The target is the thiamine biosynthesis protein ThiS from Cellvibrionaceae.

Target sequence: MSHMHMIEISLNGELMQVPAGSLHTLIANTNPPGQPVAAAINGEFVPRSQHQQTQLQDGDLVDLVSPVGGG

Starting nanobody, numbered sequentially along the chain: DVQLVESGGGLVQAGGSLRLSCAASGFTVSSYDMPWGRQAPGKGREWVSGILSDGGLTAYASSVKGRFTISRDNAKNTLYLQMNNLKPEDTALYYCARDSGHSSPSAIDYWGQGTQVTVSS

A model of the two together, with the target as the first chain:
């Protein structure tokens, strides 16, 4: 069995293990489809059109903002 | 034709305030995500804030959070960046931009010429 490529990130201040992948994939896995989400990584705002090409790295500090605040 | 015209920059003492405006024409500002970026002399560009088209959600870079406020006035088709407690490190050319909304091209498809902010100590 191949090793699953997992990384550790902080999501809104909570450490968690996630599969290596894009910011877009993280948002899709943690938020309802179609919900608008604003994002910053390591203190820098990330425009939504750049979410797909933004690759998460081990140790990234990810902040997500959504309208329901259901966090 | 899409145009973005920034104004409101200038020279200000540290601790002071400025309000930047971004007047848009050729499209409706509320229909697009609208980020503000800046570029200091000899440095790369960075995005400091954005406001999303749907829901009006806002987000900020950590370096400006609590000091800068992004907003928009849909009746005037204008985006604003209120900058308070300015620091010398905020010195930069500030520009607004339009996020195309297309995930396939990595595209901010329009941006303005920018307005200079210079913060003296």
């Amino acid at each position: 069995m191949s090793h699953m490529h997992m990384i550790e990130i902080s999501l809104n201040g909570e450490l968690m293990q996630v599969p290596a992948g894009s910011l877009h994939t993280l948002i899709a896995n943690t938020n309802p489809p179609g919900q608008p989400v604003a994002a910053a990584i390591n203190g820098e705002f990330v425009p939504r059109s750049q979410h797909q090409q933004t690759q998460l790295q081990d140790g990234d500090l990810v902040d997500l903002v959504s309208p329901v605040g259901g966090g | 034709d899409v145009q973005l015209v920034e104004s409101g920059g200038g020279l200000v003492q540290a601790g002071g305030s400025l309000r930047l405006s971004c007047a848009a024409s050729g499209f409706t500002v509320s229909s697009y995500d609208m980020p503000w970026g800046r570029q200091a002399p000899g440095k790369g560009r960075e995005w400091v804030s954005g406001i999303l088209s749907d829901g009006g959600l806002t987000a900020y870079a950590s370096s400006v959070k609590g000091r800068f406020t992004i907003s928009r006035d849909n009746a005037k088709n204008t985006l604003y960046l209120q900058m308070n407690n300015l620091k010398p490190e905020d010195t930069a050319l500030y520009y607004c931009a339009r996020d195309s909304g297309h995930s396939s091209p990595s595209a901010i498809d329009y941006w303005g010429q920018g307005t200079q902010v210079t913060v003296s100590s």

Every structure and every effect on binding described here was computed, not measured.

## Mutant 1: L57Y

With L57Y in the nanobody's CDR2, computed binding went down. Leu57 had rested against the target's Pro36, Val65, Ser66 and Pro67, whereas the mutant could not be placed reliably. A bulky phenol ring may fit poorly on this largely nonpolar patch.

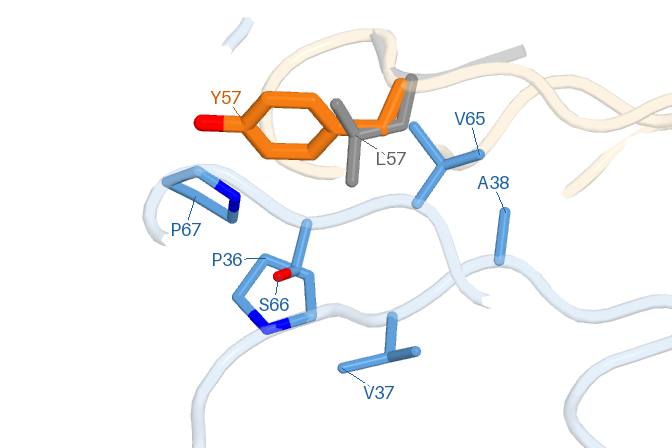
L57Y beside target Pro36, Val65, Ser66 and Pro67, with the old side chain gray, the new one orange and target residues blue. In every panel, a dashed line is a polar contact in that particular model; the text counts only contacts that most of the models share.

## Mutant 2: H102N and A107T

The CDR3 pair H102N and A107T lowered computed binding. His102 and Ala107 had only grazed the target's Ser49, and the mutant's position was uncertain, so the contacts do not explain the drop.

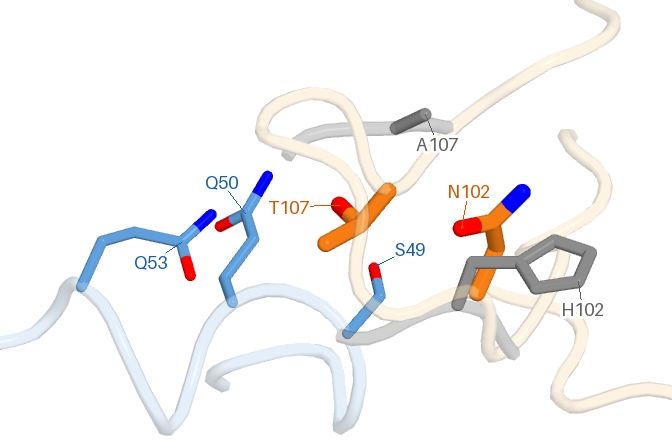
A107T and H102N, overlaid on the parent's pose, near target Ser49, Gln50 and Gln53.

## Mutant 3: D33S, G50D and H102F

Computed binding fell when D33S, G50D and H102F altered all three CDRs. Serine could not keep Asp33's salt bridge to target Arg48, and Asp50 put a charge where glycine had lightly touched target Phe45. Either might have hurt, but no mutation was isolated and no dependable complex emerged.

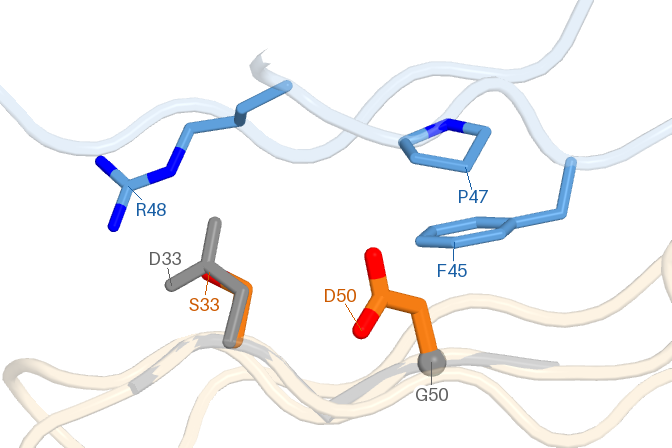
D33S and G50D, overlaid on the parent's pose, with target Phe45, Pro47 and Arg48.

## Mutant 4: P105Y

P105Y in CDR3 sent computed binding down and left the binding mode unresolved. Pro105 had made no lasting contact with the target, so its rigid ring may instead have helped shape the loop.

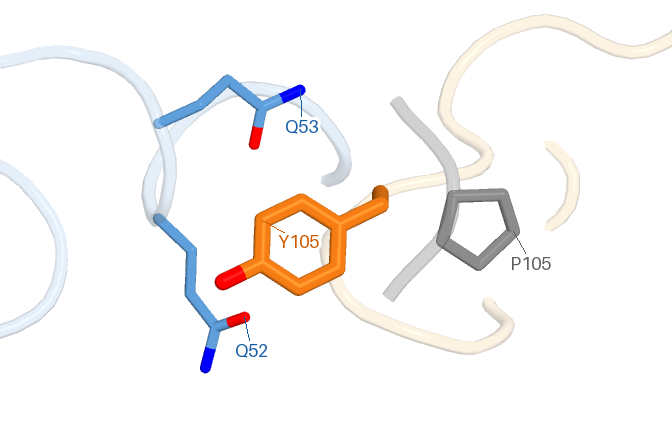
P105Y, superimposed on the parent's pose, near target Gln52 and Gln53.

## Mutant 5: D54I

After D54I in CDR2, computed binding went down. Asp54 had leaned on the target's Pro36 and formed a salt bridge with its Arg48. The mutant gave no trustworthy structure, but losing the negative charge is a plausible cause.

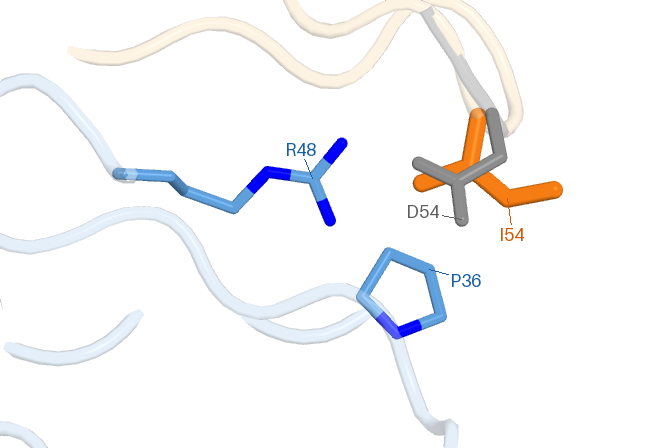
D54I, overlaid on the parent's pose, with target Pro36 and Arg48.

## Mutant 6: S53Q and D54I

Combining S53Q with D54I also reduced computed binding, with no clear placement on the target. Ser53 had merely brushed target Arg48, and a neutral glutamine there apparently could not make up for the missing neighboring carboxylate.

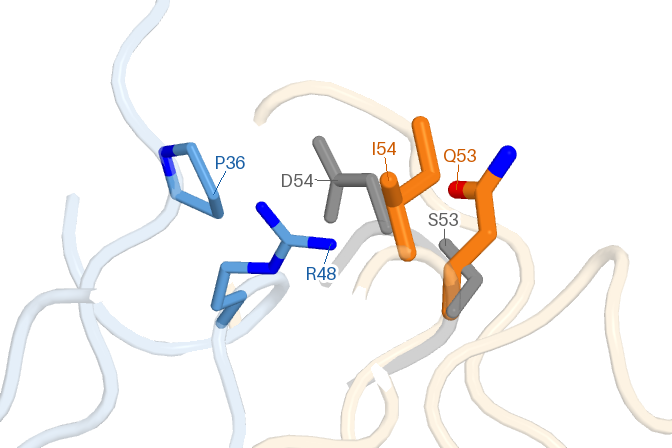
D54I and S53Q, superimposed on the parent's pose, beside target Pro36 and Arg48.

## Mutant 7: L52G

Trimming CDR2 with L52G brought computed binding down. Leu52 had nestled against the target's Pro36, Val37, Ala38 and Arg48. Glycine has no side chain to cover that surface and makes a loop more flexible, which may be why no convincing complex was predicted.

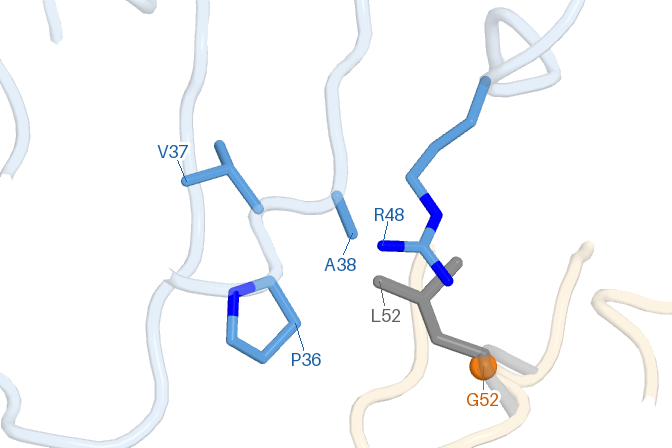
L52G, overlaid on the parent's pose, with target Pro36, Val37, Ala38 and Arg48.

## Mutant 8: D54E and A107G

With D54E and A107G, computed binding went up, and this mutant became the parent sequence. The longer but still acidic Glu54 kept the contact with target Pro36 and the salt bridge to Arg48. Gly107 skimmed target Ser49, as alanine had. In the framework, Trp47 gained a backbone hydrogen bond to target Glu44. The interface may have settled a little differently, though neither mutation can be credited alone.

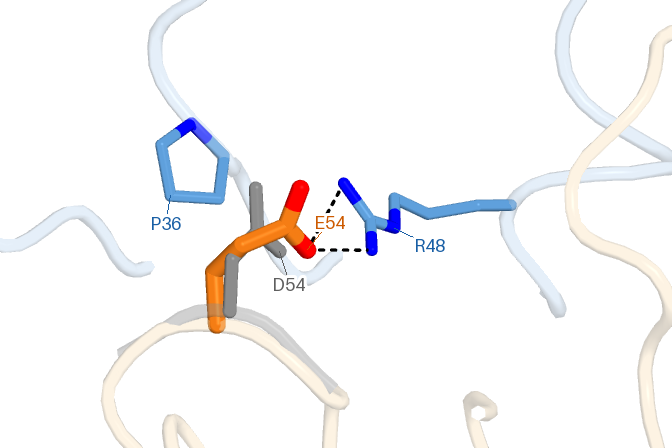
D54E beside target Pro36 and Arg48.

## Mutant 9: T58V, S103Y and S104G

T58V in CDR2, together with S103Y and S104G in CDR3, raised computed binding, and all three were carried forward. Ser103 had lacked a consistent partner in the parent sequence. Tyr103 hydrogen-bonded to the target's His24 and lay against His24, Ser49 and Gln52, as suits a long aromatic side chain with a polar tip.

Gly104 formed backbone hydrogen bonds with target Ser49 and Gln50, where serine had only grazed Ser49. Glycine's flexibility perhaps let the loop draw closer. Val58 stayed peripheral, just reaching target Val65.

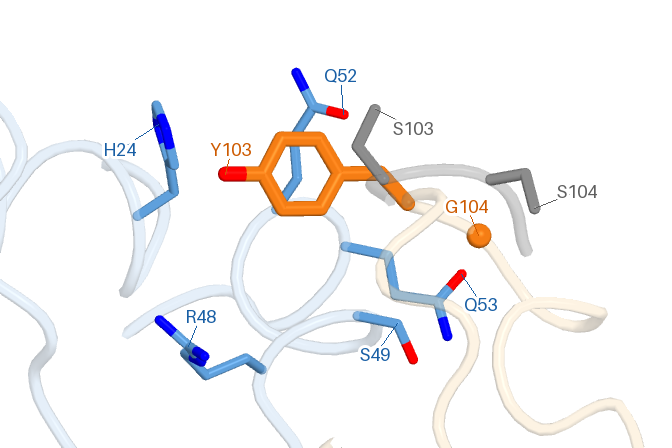
S103Y and S104G with target His24, Arg48, Ser49, Gln52 and Gln53.

## Mutant 10: G50N

G50N in CDR2 drove computed binding sharply down, and the mutant had no well-defined position. Gly50 had sat just within reach of target Phe45, which suggests little room for a side chain beside that ring.

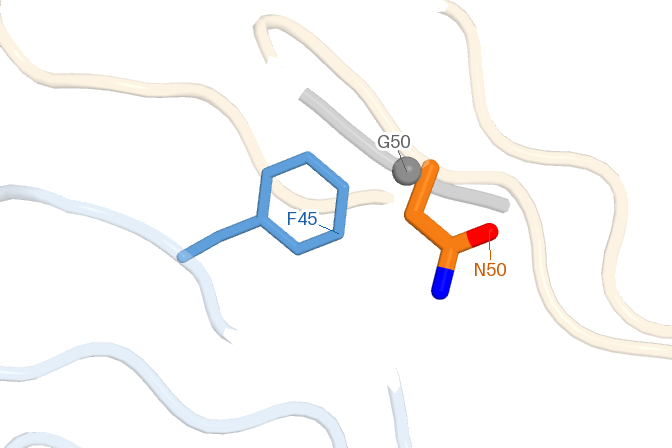
G50N next to target Phe45.

## Mutant 11: D33Y and G107S

Computed binding dropped steeply with D33Y and G107S. Tyrosine removed the CDR1 charge that had paired with target Arg48, while serine added bulk where Gly107 had skirted target Ser49 and Gln50. The lost salt bridge seems the likelier cause, but the modelled complex was too uncertain to tell.

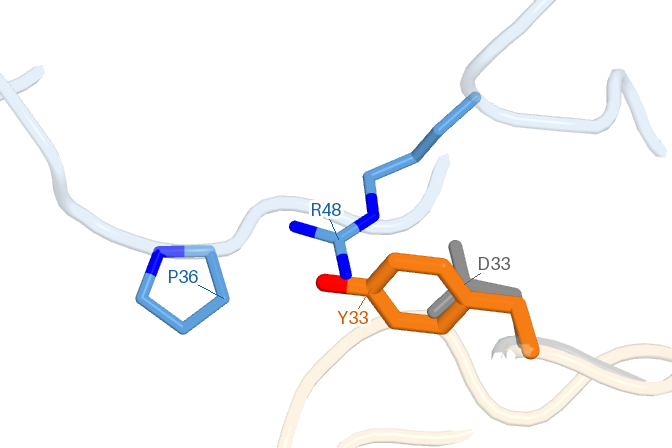
D33Y, overlaid on the parent's pose, near target Pro36 and Arg48.

## Mutant 12: Y103V and I108V

Y103V and I108V in CDR3 lowered computed binding. Val103 still met target Gln52 but lost tyrosine's contacts with His24 and Ser49, including the hydrogen bond. Val108 gave up isoleucine's packing against target Pro47 and only brushed Ser49. Both side chains appeared too short to reach all their former partners.

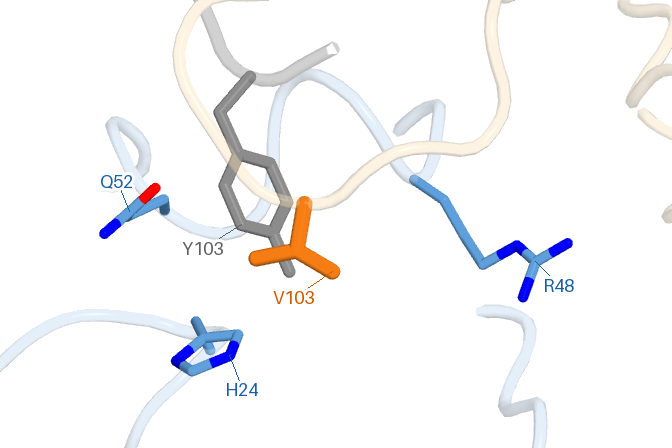
Y103V, with the parent laid onto the mutant's pose, beside target His24, Arg48 and Gln52.

## Mutant 13: L57N and G107N

Introducing L57N and G107N caused a large fall in computed binding, and no reliable arrangement was found. Leu57 had covered the target's Val37, Val65, Ser66 and Pro67, a surface probably ill suited to a polar amide. Asn107 may also have crowded target Ser49 and Gln50.

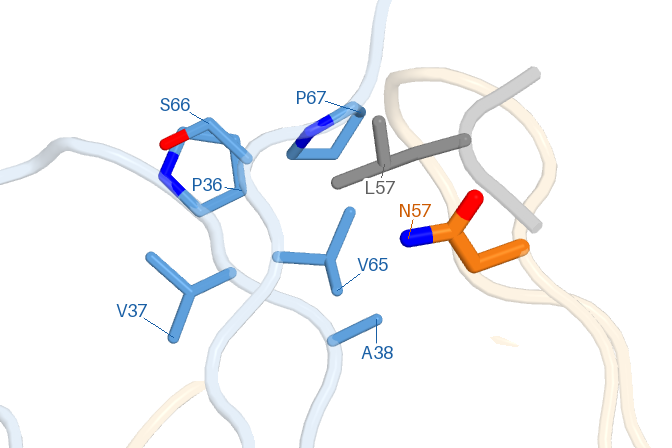
L57N with target Val37, Val65, Ser66 and Pro67.

## Mutant 14: G50M

With G50M, computed binding went far down and the nanobody's placement became doubtful. Methionine often pairs well with aromatic rings such as target Phe45, yet it fared poorly here, as asparagine had. This points to size more than polarity as the constraint at nanobody position 50.

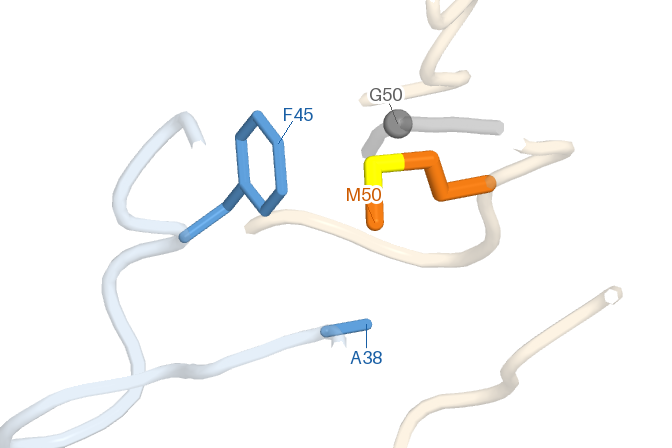
G50M near target Ala38 and Phe45.

## Mutant 15: L57V

L57V moved computed binding up and entered the parent sequence. Val57 retained leucine's contacts with target Val65, Ser66 and Pro67, and rested on Ala38 in place of Val37. Considered alongside tyrosine and asparagine, this suggests that the patch prefers a compact aliphatic side chain.

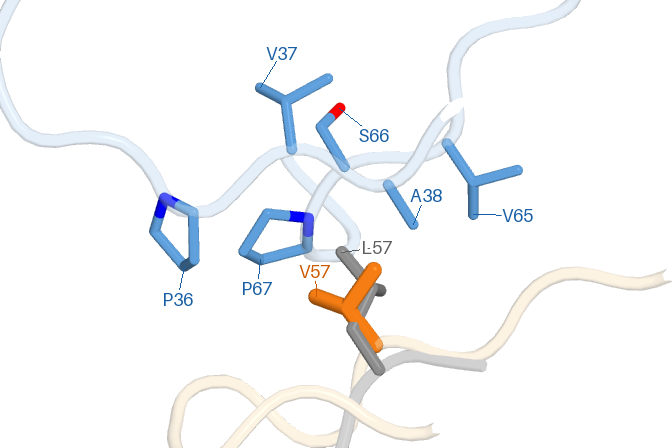
L57V with target Val37, Ala38, Val65, Ser66 and Pro67.

## Mutant 16: V58T

The reversion V58T left computed binding essentially unchanged, so the parent sequence kept Val58. Both similarly shaped residues grazed target Val65, and threonine also brushed Ala38. The gain in mutant 9 therefore probably came from its CDR3 mutations.

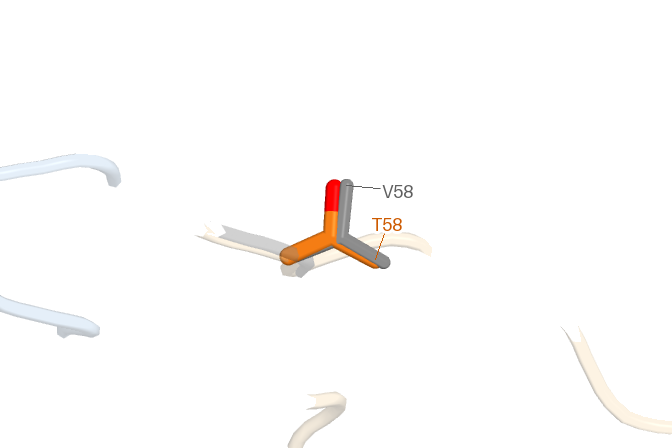
V58T, with no target residue close enough to be drawn.

## Mutant 17: H102G, Y103G and P105S

Computed binding declined after H102G, Y103G and P105S in CDR3. Gly102 still skimmed target Ser49, but Gly103 lost tyrosine's hold on His24, Ser49 and Gln52, and Ser105 lost proline's faint contacts with Gln50 and Gln53. The unchanged Gly104 also lost its backbone hydrogen bonds to the target, suggesting that they depended on the surrounding loop.

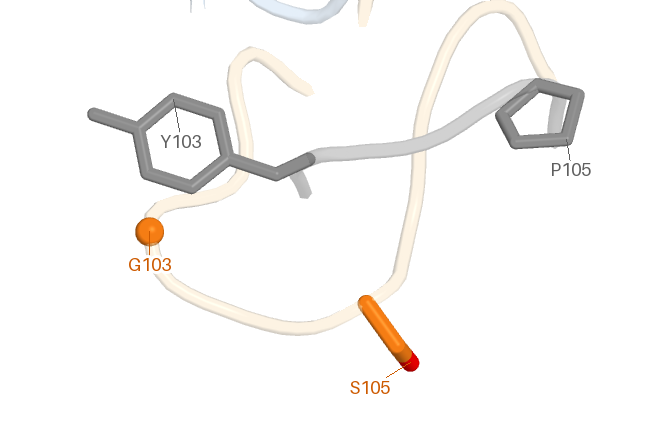
Y103G and P105S, with the parent laid onto the mutant's pose and no target residue near enough to draw.

## Mutant 18: D33N, Y103H and I108L

Together, D33N, Y103H and I108L sent computed binding sharply down, leaving no credible model of the complex. Asparagine resembles Asp33 in shape but lacks the charge for a salt bridge with target Arg48. Histidine has less reach than Tyr103 had toward target His24, and leucine branches differently from Ile108, which had lain on target Pro47. Any of these could have contributed.

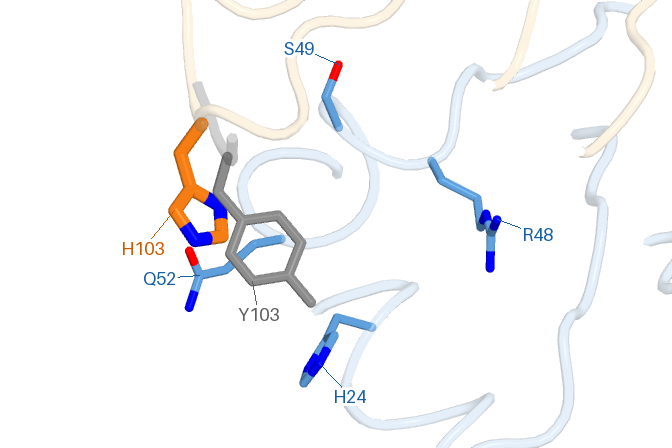
Y103H, overlaid on the parent's pose, with target His24, Arg48, Ser49 and Gln52.

## What the target favors

The best design was mutant 15, carrying D54E, L57V, T58V, S103Y, S104G and A107G. Its computed binding was far above that of the starting nanobody, and its interface was predicted with confidence.

Final sequence: DVQLVESGGGLVQAGGSLRLSCAASGFTVSSYDMPWGRQAPGKGREWVSGILSEGGVVAYASSVKGRFTISRDNAKNTLYLQMNNLKPEDTALYYCARDSGHYGPSGIDYWGQGTQVTVSS

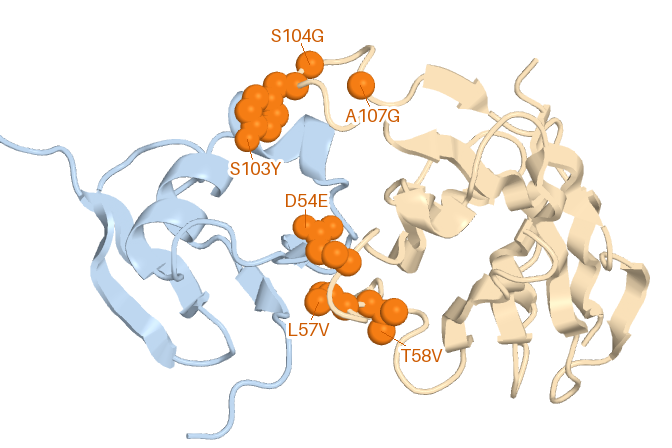
The whole final complex, with the target pale blue, the nanobody pale orange and side chains that differ from the start as orange spheres.

The predictions favor acidic residues at nanobody positions 33 and 54, both paired with target Arg48. They also favor close nonpolar packing: Leu52 on target Pro36 to Ala38, a compact Val57 on target Ala38 and Val65 to Pro67, Pro35, Trp47 and Ala59 around target Phe45, and Ile108 on target Pro47. Framework Trp47 and Ser62 add backbone hydrogen bonds along target Gly43 to Phe45.

In CDR3, the preferred arrangement has Asp99 hydrogen-bonding to target Arg48 and Ser49, Tyr103 reaching target His24, and Gly104 bonding through the backbone to target Ser49 and Gln50. Position 58 in CDR2 accepts valine or threonine.

The predictions argue against adding a side chain at nanobody position 50, removing either acidic charge, stripping Leu52, or putting tyrosine at 57 or 105. On the weaker evidence of combined mutations, they also disfavor a polar residue at 57, a smaller one at 103 and a larger one at 107.